# An antibody Fv against a sigma-70 region 4 protein

The starting design was an antibody Fv that sat with its long CDR-H3 stretched along its target, an RNA polymerase sigma-70 region 4 domain-containing protein from Bacillota. All structures and binding outcomes here were predicted from modeled interfaces, not measured.

Target: MVDALASPADTLAEVEDTLFLEEALSVLTPQQQRVIIATVLNGATEYEVAKKLGISQPAVHRIKVRALNRLRKHLVPDGPDQPVGT

Starting design, numbered sequentially along each chain: VH: QVQLQESGPGLVKPSETLSVTCTVSGGSINSISFKWGWIRQPPGKGLEWIGSISPEGFTNYNPSLKSRVTISVDTSKNQFSLKLSSVTAADTAVYYCARLVLRLSLRRPLSVERWFDHWGQGTLVTVSS VL: DIQMTQSPSTLSASVGDSVTITCRASQSVSSYLAWYQQKPGKAPKLLIYKASTLQSGVPSRFSGSGSGTEFTLTISSLQPDDFATYYCQQGYSRSLTFGQGTKLEIK

In silico complex, binder last:
């Protein structure tokens, strides 16, 4: 694994760890969009979202985590070998 | 390009409900990428945020007005509306609608940046006997 | 609520001057600070978001800086069109707040 994170480009990439909501929603599934909109954007608790969607709070949590991971991967340039499970 | 236009009665009696409607054109209010806000400005004074609504119906209200404010959306008419109950002379202001843009930061803790990129022209609502 | 305080309340300057307007937040708002220009009888117009990013179509003589609790708007080489009232707005909280405004008047 090459440590490219120590370069000046990695510092600039940290400054660019934001995205417009339109871009964020374009890479998420519809269910991921609903969870991110309700929790991150509008401040609903995972419990409140679970009740509204008719699923368990742990399921809402998993959807939220997967959505955030997808967004973070979207911001990292595609490389020849990306780590799994981190 | 999106355009916003406020409409409603320009005169409201004290203790009654102020009502303003914003019509959106050049874009869909049902776009989940944006929220929609109400801001007011008493004559000769500064800007005060009243509240915001998402197309899904999530609202955020200014805590100082929350007990009197209702914001609603009508996607079939491409409109969102403000109702402010129990008005007094202090509620006399120009009322603006505006589009709220959001930018998500993925650092821990997560955060969201919010600002208004398009504004309506404003409508004066006077509270008078 | 996060209180936003602008200074000065009124600023007099001449065409060609450079001026600076300050906005302070009662707690950190990161870089989530917007600036608006408003002329009499008109709606506010977005100038800057994220403290320093110019909105499309805004002349480069406008610039912004700051983070955390202290922010500045600088207008270099003032033009007649720049005499207006300026507002800052924090966008960090779901409960949005504006500064009270700075009126830039011709000397």
């Amino acid at each position: 694994m090459v440590d490219a994170l120590a370069s000046p480009a990695d510092t600039l990439a940290e400054v660019e760890d934001t995205l417009f909501l339109e871009e964020a929603l374009s890479v998420l599934t519809p269910q991921q969009q609903r969870v991110i909109i309700a929790t991150v954007l509008n401040g609903a608790t995972e419990y409140e979202v679970a009740k509204k969607l008719g699923i368990s709070q742990p399921a809402v949590h998993r959807i939220k985590v997967r959505a955030l991971n997808r967004l973070r991967k979207h911001l990292v340039p595609d490389g020849p070998d990306q780590p799994v499970g981190t | 390009q999106v355009q916003l236009q406020e409409s409603g009665p320009g005169l409201v009696k004290p203790s009654e409900t102020l009502s303003v409607t914003c019509t959106v054109s050049g874009g869909s209010i049902n776009s989940i990428s944006f929220k929609w806000g109400w801001i007011r400005q008493p004559p000769g004074k500064g800007l005060e945020w009243i509240g915001s609504i998402s197309p899904e119906g999530f609202t955020n209200y200014n805590p100082s007005l929350k007990s009197r404010v209702t914001i609603s959306v009508d996607t079939s008419k491409n409109q969102f509306s403000l109702k402010l109950s129990s008005v007094t002379a202090a509620d006399t202001a120009v009322y603006y609608c505006a589009r709220l843009v959001l930018r998500l930061s993925l650092r821990r803790p997560l955060s969201v940046e919010r600002w208004f990129d398009h504004w309506g022209q404003g409508t004066l609502v006077t509270v008078s006997s | 609520d996060i209180q936003m305080t602008q200074s000065p309340s009124t600023l007099s300057a001449s065409v060609g001057d450079s001026v600076t307007i300050t906005c302070r937040a009662s707690q950190s708002v990161s870089s989530y600070l917007a600036w608006y220009q408003q002329k009499p009888g008109k709606a506010p117009k977005l100038l800057i978001y994220k403290a320093s990013t110019l909105q499309s179509g805004v002349p480069s003589r406008f610039s912004g800086s700051g983070s955390g609790t202290e922010f500045t708007l600088t207008i270099s080489s003032l033009q007649p069109d720049d005499f207006a009232t300026y507002y800052c707005q924090q966008g960090y909280s779901r409960s949005l707040t504006f500064g009270q405004g700075t009126k830039l008047e011709i000397k």

Heavy L102, L104 and L106 formed backbone hydrogen bonds with target L21, L19 and D17, much like paired strands. Heavy V101, R103, W115 and light Y49 surrounded target F20, while heavy L106 lay against target L19, L71, R72 and L75. CDR-H1, CDR-H2 and CDR-L3 converged on target N42.

## The CDR-H3 tip

Step 1 combined heavy N60S and L110A, and predicted binding was improved. Heavy N60 had only grazed target N42, and serine made no lasting contact. Heavy L110 had leaned on target V40 and L68; alanine kept L68 and added a backbone hydrogen bond with target T86.

Heavy R107 and R108 also gained contacts with target R72, and heavy S33 bonded to the backbone of target E22, although heavy L102 and light R94 lost hydrogen bonds. The smaller side chain may have let the loop settle differently, but neither edit was tested alone. This design became the reference, the running best on which further edits were made.

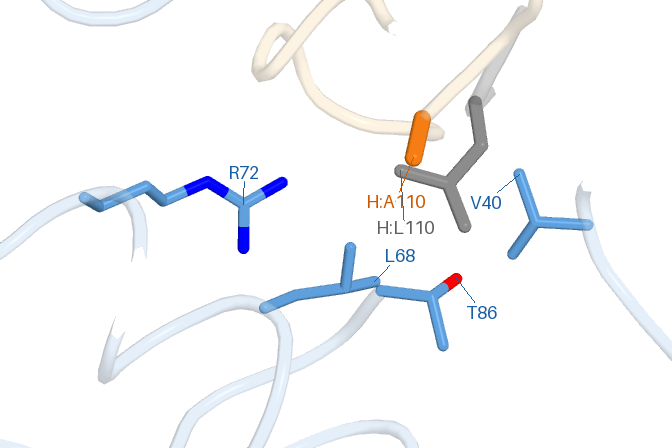
Heavy L110A near target V40, L68, R72 and T86, with the old side chain gray, the new one orange and target residues blue. Here and below, any dashes link polar atoms that lie close in one sampled model; the text counts only contacts that most of the models share.

In step 2, heavy R103K with L106F was predicted to diminish binding. Lysine stayed against target T18 and F20 but lacked arginine's hydrogen bond to T18. Phenylalanine kept leucine's partners and added target D17 and T18, while heavy R107 and A110 lost their bonds to target R72 and T86. The added contact apparently did not repay those losses, and the reference stood.

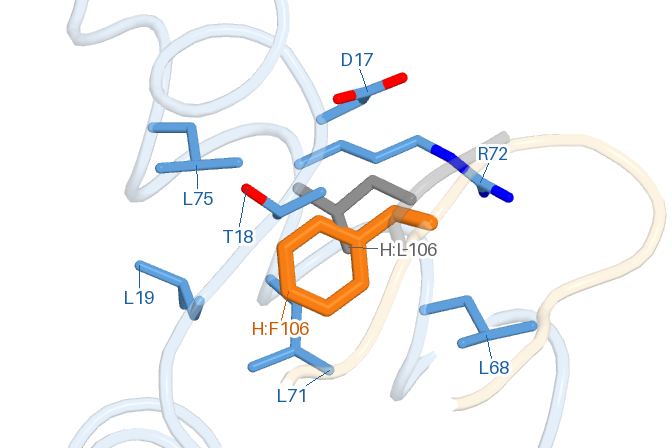
Heavy L106F among target D17, T18, L19, L71, R72 and L75, with the old binder laid onto the new pose.

## The loops facing the target's helices

Step 3 paired heavy F58Y with light R94S and left predicted binding unchanged. In CDR-H2, tyrosine kept the ring's contact with target N42 and reached A38 too. In CDR-L3, serine gave up arginine's contacts with target N42 and G43. The pose shifted, and gains and losses may have canceled. Neither edit was kept.

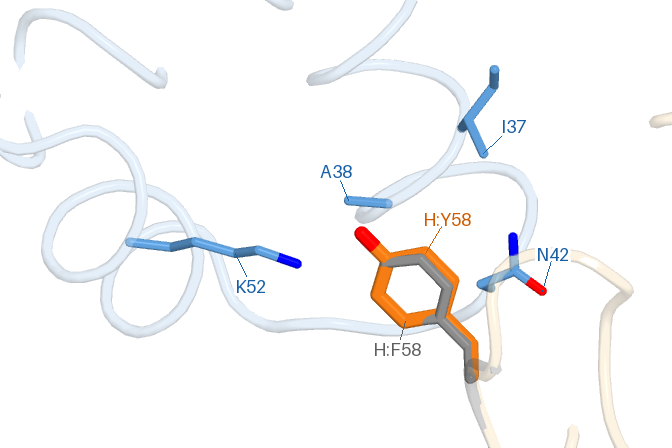
Heavy F58Y near target I37, A38 and N42, with the old binder laid onto the new pose.

With heavy S33L and R108Q in step 4, predicted binding was sharply reduced. Leucine touched target L21 and E22 but could not replace serine's hydrogen bond to the E22 backbone. Glutamine removed a positive charge beside target R72, normally a relief, yet also lost arginine's contacts with target V84 and T86.

The backbone bonds from heavy R107 and A110 disappeared as well. Crowding at CDR-H1, a loosened CDR-H3 tip or both could account for the drop, and the pair was discarded.

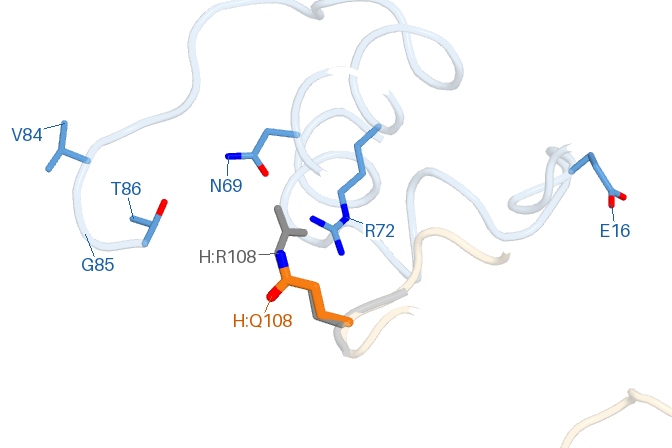
Heavy R108Q near target R72, V84, G85 and T86.

Step 5 tried heavy F58S and E113D, with no real change in predicted binding. Serine only brushed target N42, where the ring had rested, and aspartate lost glutamate's faint contact with target T18. The reference stayed, and the result suggested that an aromatic ring at heavy 58 was dispensable.

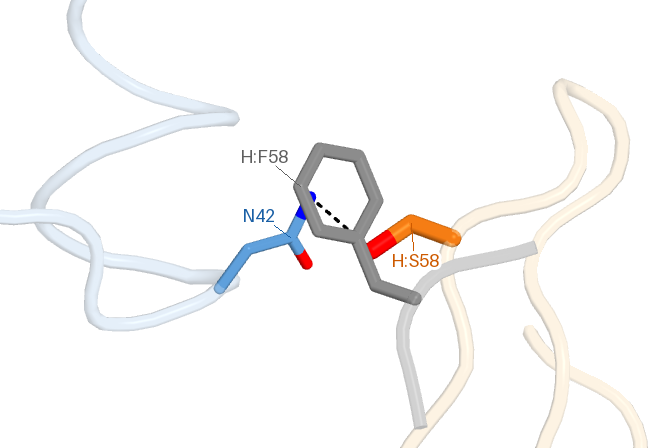
Heavy F58S beside target N42.

Heavy F58W and A110G, in step 6, reduced predicted binding. Tryptophan spread beyond target N42 to A38 and A44, but glycine lost alanine's contact with target L68 and its bond with T86. Heavy L106 and R107 also lost their backbone bonds to target R72, though light S30 and Y32 picked up target E16. Glycine may have left the loop too flexible, but tryptophan's role could not be separated. Both were dropped.

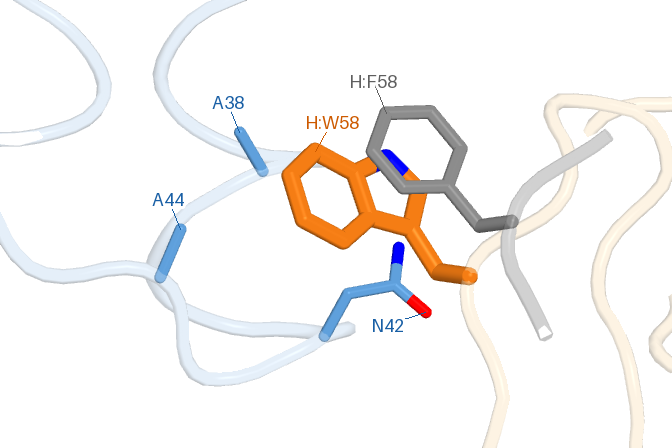
Heavy F58W beside target A38, N42 and A44.

## Along the target's strand

Step 7 introduced heavy R103Y and R107N, which were predicted to diminish binding. Tyrosine reproduced arginine's hydrogen bond to target T18 and its packing against T18 and F20, while asparagine retained the backbone bond to target R72. The contacts did not explain the decline. Removing two positive charges near an acidic stretch of the target was one possible cause, and the reference kept both arginines.

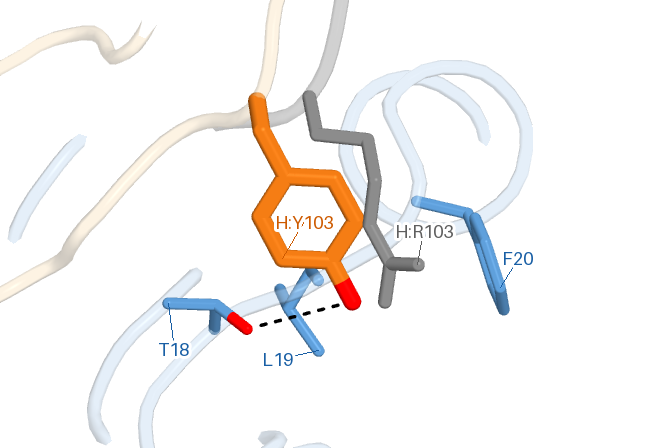
Heavy R103Y alongside target T18, L19 and F20.

In step 8, heavy L106F returned with light R94Y, and predicted binding was unchanged. Phenylalanine occupied leucine's patch of target L19, L71, R72 and L75 and added a backbone bond with D17. Tyrosine stayed against target N42 and G43 and bonded to the backbones of T39 and V40.

The extra bonds brought no net benefit, so neither edit was carried forward. Since phenylalanine was tolerated here, heavy R103K became the likelier, though unproven, cause of the decline in step 2.

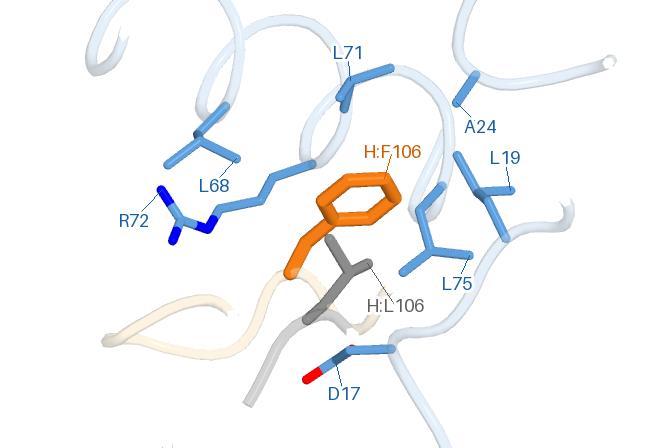
Heavy L106F among target D17, L19, L71, R72 and L75.

## CDR-H1 and its neighbors

Step 9 made heavy S33K and L102V, and predicted binding was reduced. Lysine lay against target E22 without forming a salt bridge, and serine's hydrogen bond was gone. Valine, shorter than leucine, hardly reached target L21. Too much bulk at heavy 33, echoing step 4, or too little reach at heavy 102 could have been responsible. The reference was retained.

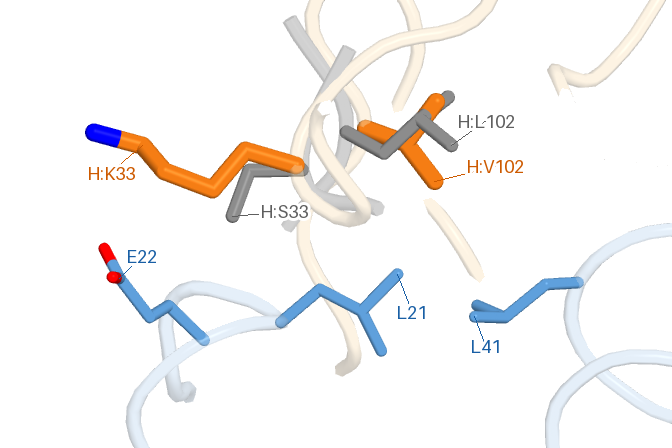
Heavy S33K and L102V near target L21, E22 and L41.

After heavy K35N and light R94W in step 10, predicted binding stayed about the same. Asparagine took over lysine's hydrogen bond to target N42, whereas tryptophan found no stable replacement for arginine's contacts with N42 and G43. The pose shifted, with heavy L104 replacing L102 against target L21. The pair was not adopted, and light 94 again looked permissive.

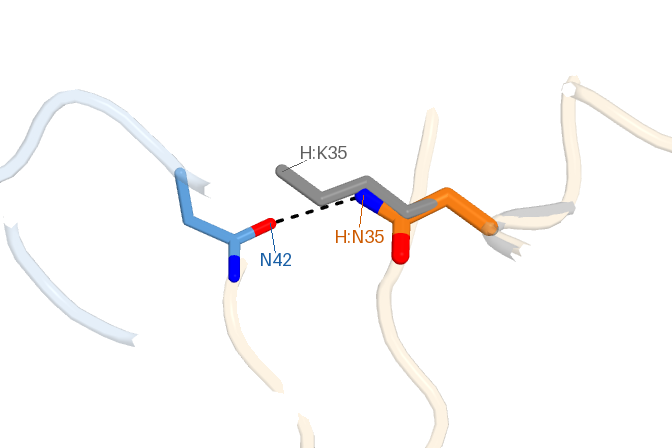
Heavy K35N beside target N42, with the old binder laid onto the new pose.

Step 11, heavy I32G with R103A, also left predicted binding unchanged. Glycine lost isoleucine's contact with target L25, and alanine let go of target T18 while still touching F20. Heavy L102 regained its backbone bond with target L21, perhaps compensating. The reference stayed, but the result argued against a strict need for arginine or its charge at heavy 103.

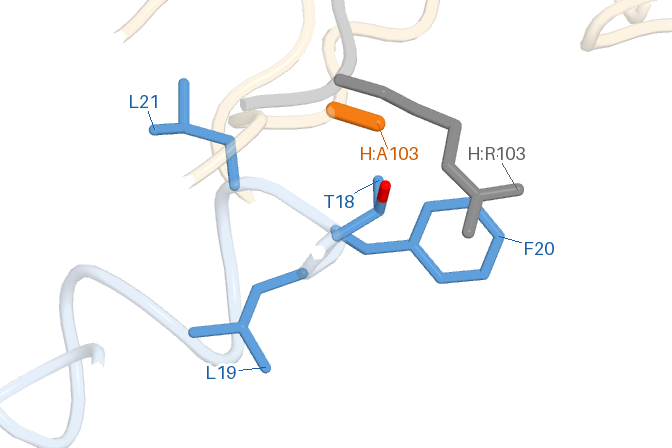
Heavy R103A alongside target T18, L19, F20 and L21.

In step 12, heavy I32V and K35N were predicted to boost binding. Isoleucine had touched only target L25, whereas valine nestled among L21, E22, L25 and I37. Asparagine merely skimmed target N42, to which lysine had bonded. Heavy E56 and L104 gained packing against target I37 and L21, respectively, though heavy S33 and L104 lost hydrogen bonds.

A compact hydrophobic side chain may have fitted this largely nonpolar helical surface better, but valine was not tested alone. Both edits entered the reference.

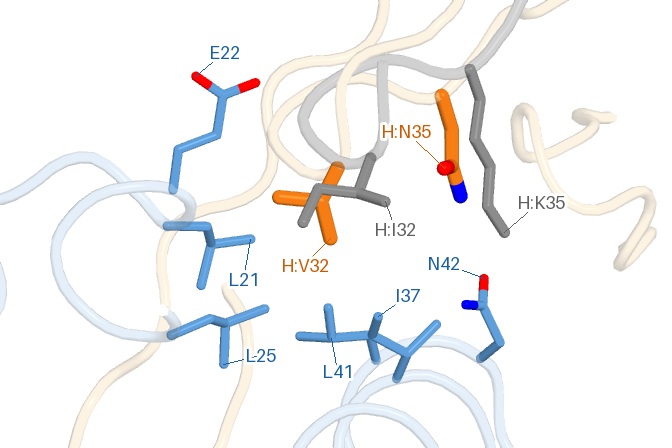
Heavy I32V and K35N near target L21, E22, L25, I37 and N42.

## Across the heavy-chain face

Step 13 combined heavy L102F and A110V, and predicted binding was improved. Leucine had contacted only target L21; phenylalanine spanned L21 and L41 and restored the backbone bond with L21. Valine kept alanine's contact with target L68 but not its bond with T86, so that bond appeared dispensable.

Heavy V101 gained contact with target F20, while heavy V32 withdrew from target L21 and E22. A ring bridging two leucines was a plausible source of the gain, although valine at heavy 110 could have contributed. This became the reference.

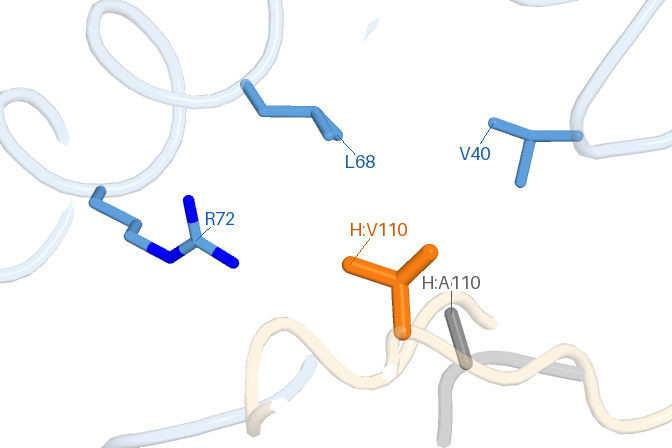
Heavy A110V near target V40, L68 and R72.

Heavy E56P and S105D followed in step 14, leaving predicted binding essentially level. Proline lost what was by then a glancing contact with target I37. Aspartate rested against target T18, which serine had only brushed, but made no new hydrogen bond. Both positions seemed peripheral, and neither edit was kept.

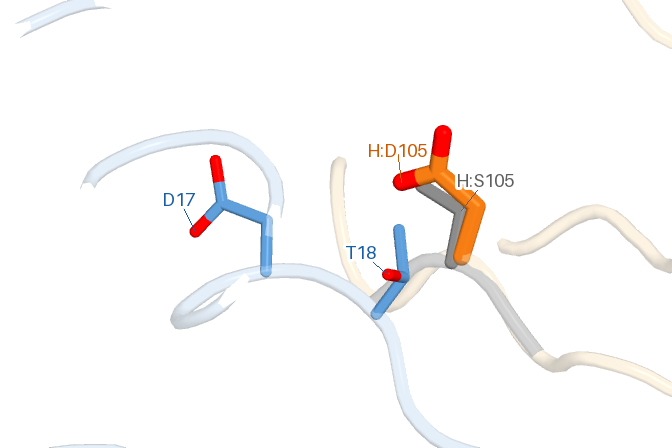
Heavy S105D beside target D17 and T18.

Step 15 joined heavy S33A to the reversion N35K and was predicted to boost binding. In this reference, serine touched target E22 without bonding to it, so alanine could keep the contact with no bond to lose. Lysine preserved asparagine's hydrogen bond to target N42, and its longer chain also lay against L41.

Heavy F34 gained contact with target E22, while heavy V32 lost target L25. Both edits were kept. Since opposite swaps at heavy 35 each appeared in an improved pair, their value probably depended on the surrounding residues.

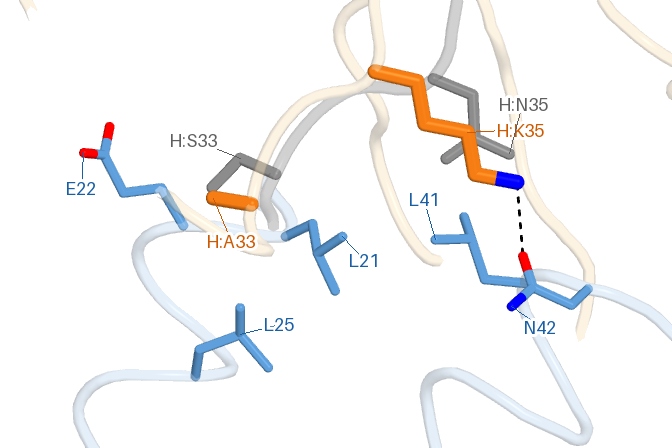
Heavy S33A and N35K near target L21, E22, L41 and N42.

## The whole interface

The design from step 15 was the best overall, with predicted binding greatly improved over the start. It carried heavy I32V, S33A, N60S, L102F and L110V, with the original light chain.

Final design: VH: QVQLQESGPGLVKPSETLSVTCTVSGGSINSVAFKWGWIRQPPGKGLEWIGSISPEGFTSYNPSLKSRVTISVDTSKNQFSLKLSSVTAADTAVYYCARLVFRLSLRRPVSVERWFDHWGQGTLVTVSS VL: DIQMTQSPSTLSASVGDSVTITCRASQSVSSYLAWYQQKPGKAPKLLIYKASTLQSGVPSRFSGSGSGTEFTLTISSLQPDDFATYYCQQGYSRSLTFGQGTKLEIK

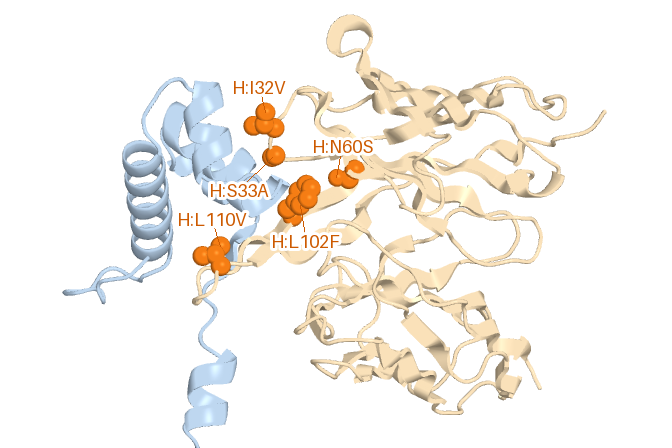
The final complex, with the target pale blue, the binder pale orange and side chains that differ from the start as orange spheres.

The predictions favored a CDR-H3 that paired its backbone with target D17, L19 and L21 and covered the neighboring hydrophobic surface. That meant a large nonpolar residue at heavy 102 for target L21 and L41, leucine or possibly phenylalanine at heavy 106 for target L19, L71 and L75, and alanine or valine at heavy 110 for target L68. Heavy V101, R103, W115 and light Y49 enclosed target F20.

In CDR-H1, they favored a compact hydrophobic residue at heavy 32, a small one at heavy 33, and a hydrogen-bond partner for target N42 at heavy 35. Heavy 58 and light 94 tolerated several replacements without predicted gain.

Because edits came in pairs, the warnings remained tentative. The predictions disfavored long side chains at heavy 33, a shorter one at heavy 102, glycine at heavy 110 alongside tryptophan at heavy 58, and most pairs that replaced a CDR-H3 arginine, even one beside a like charge.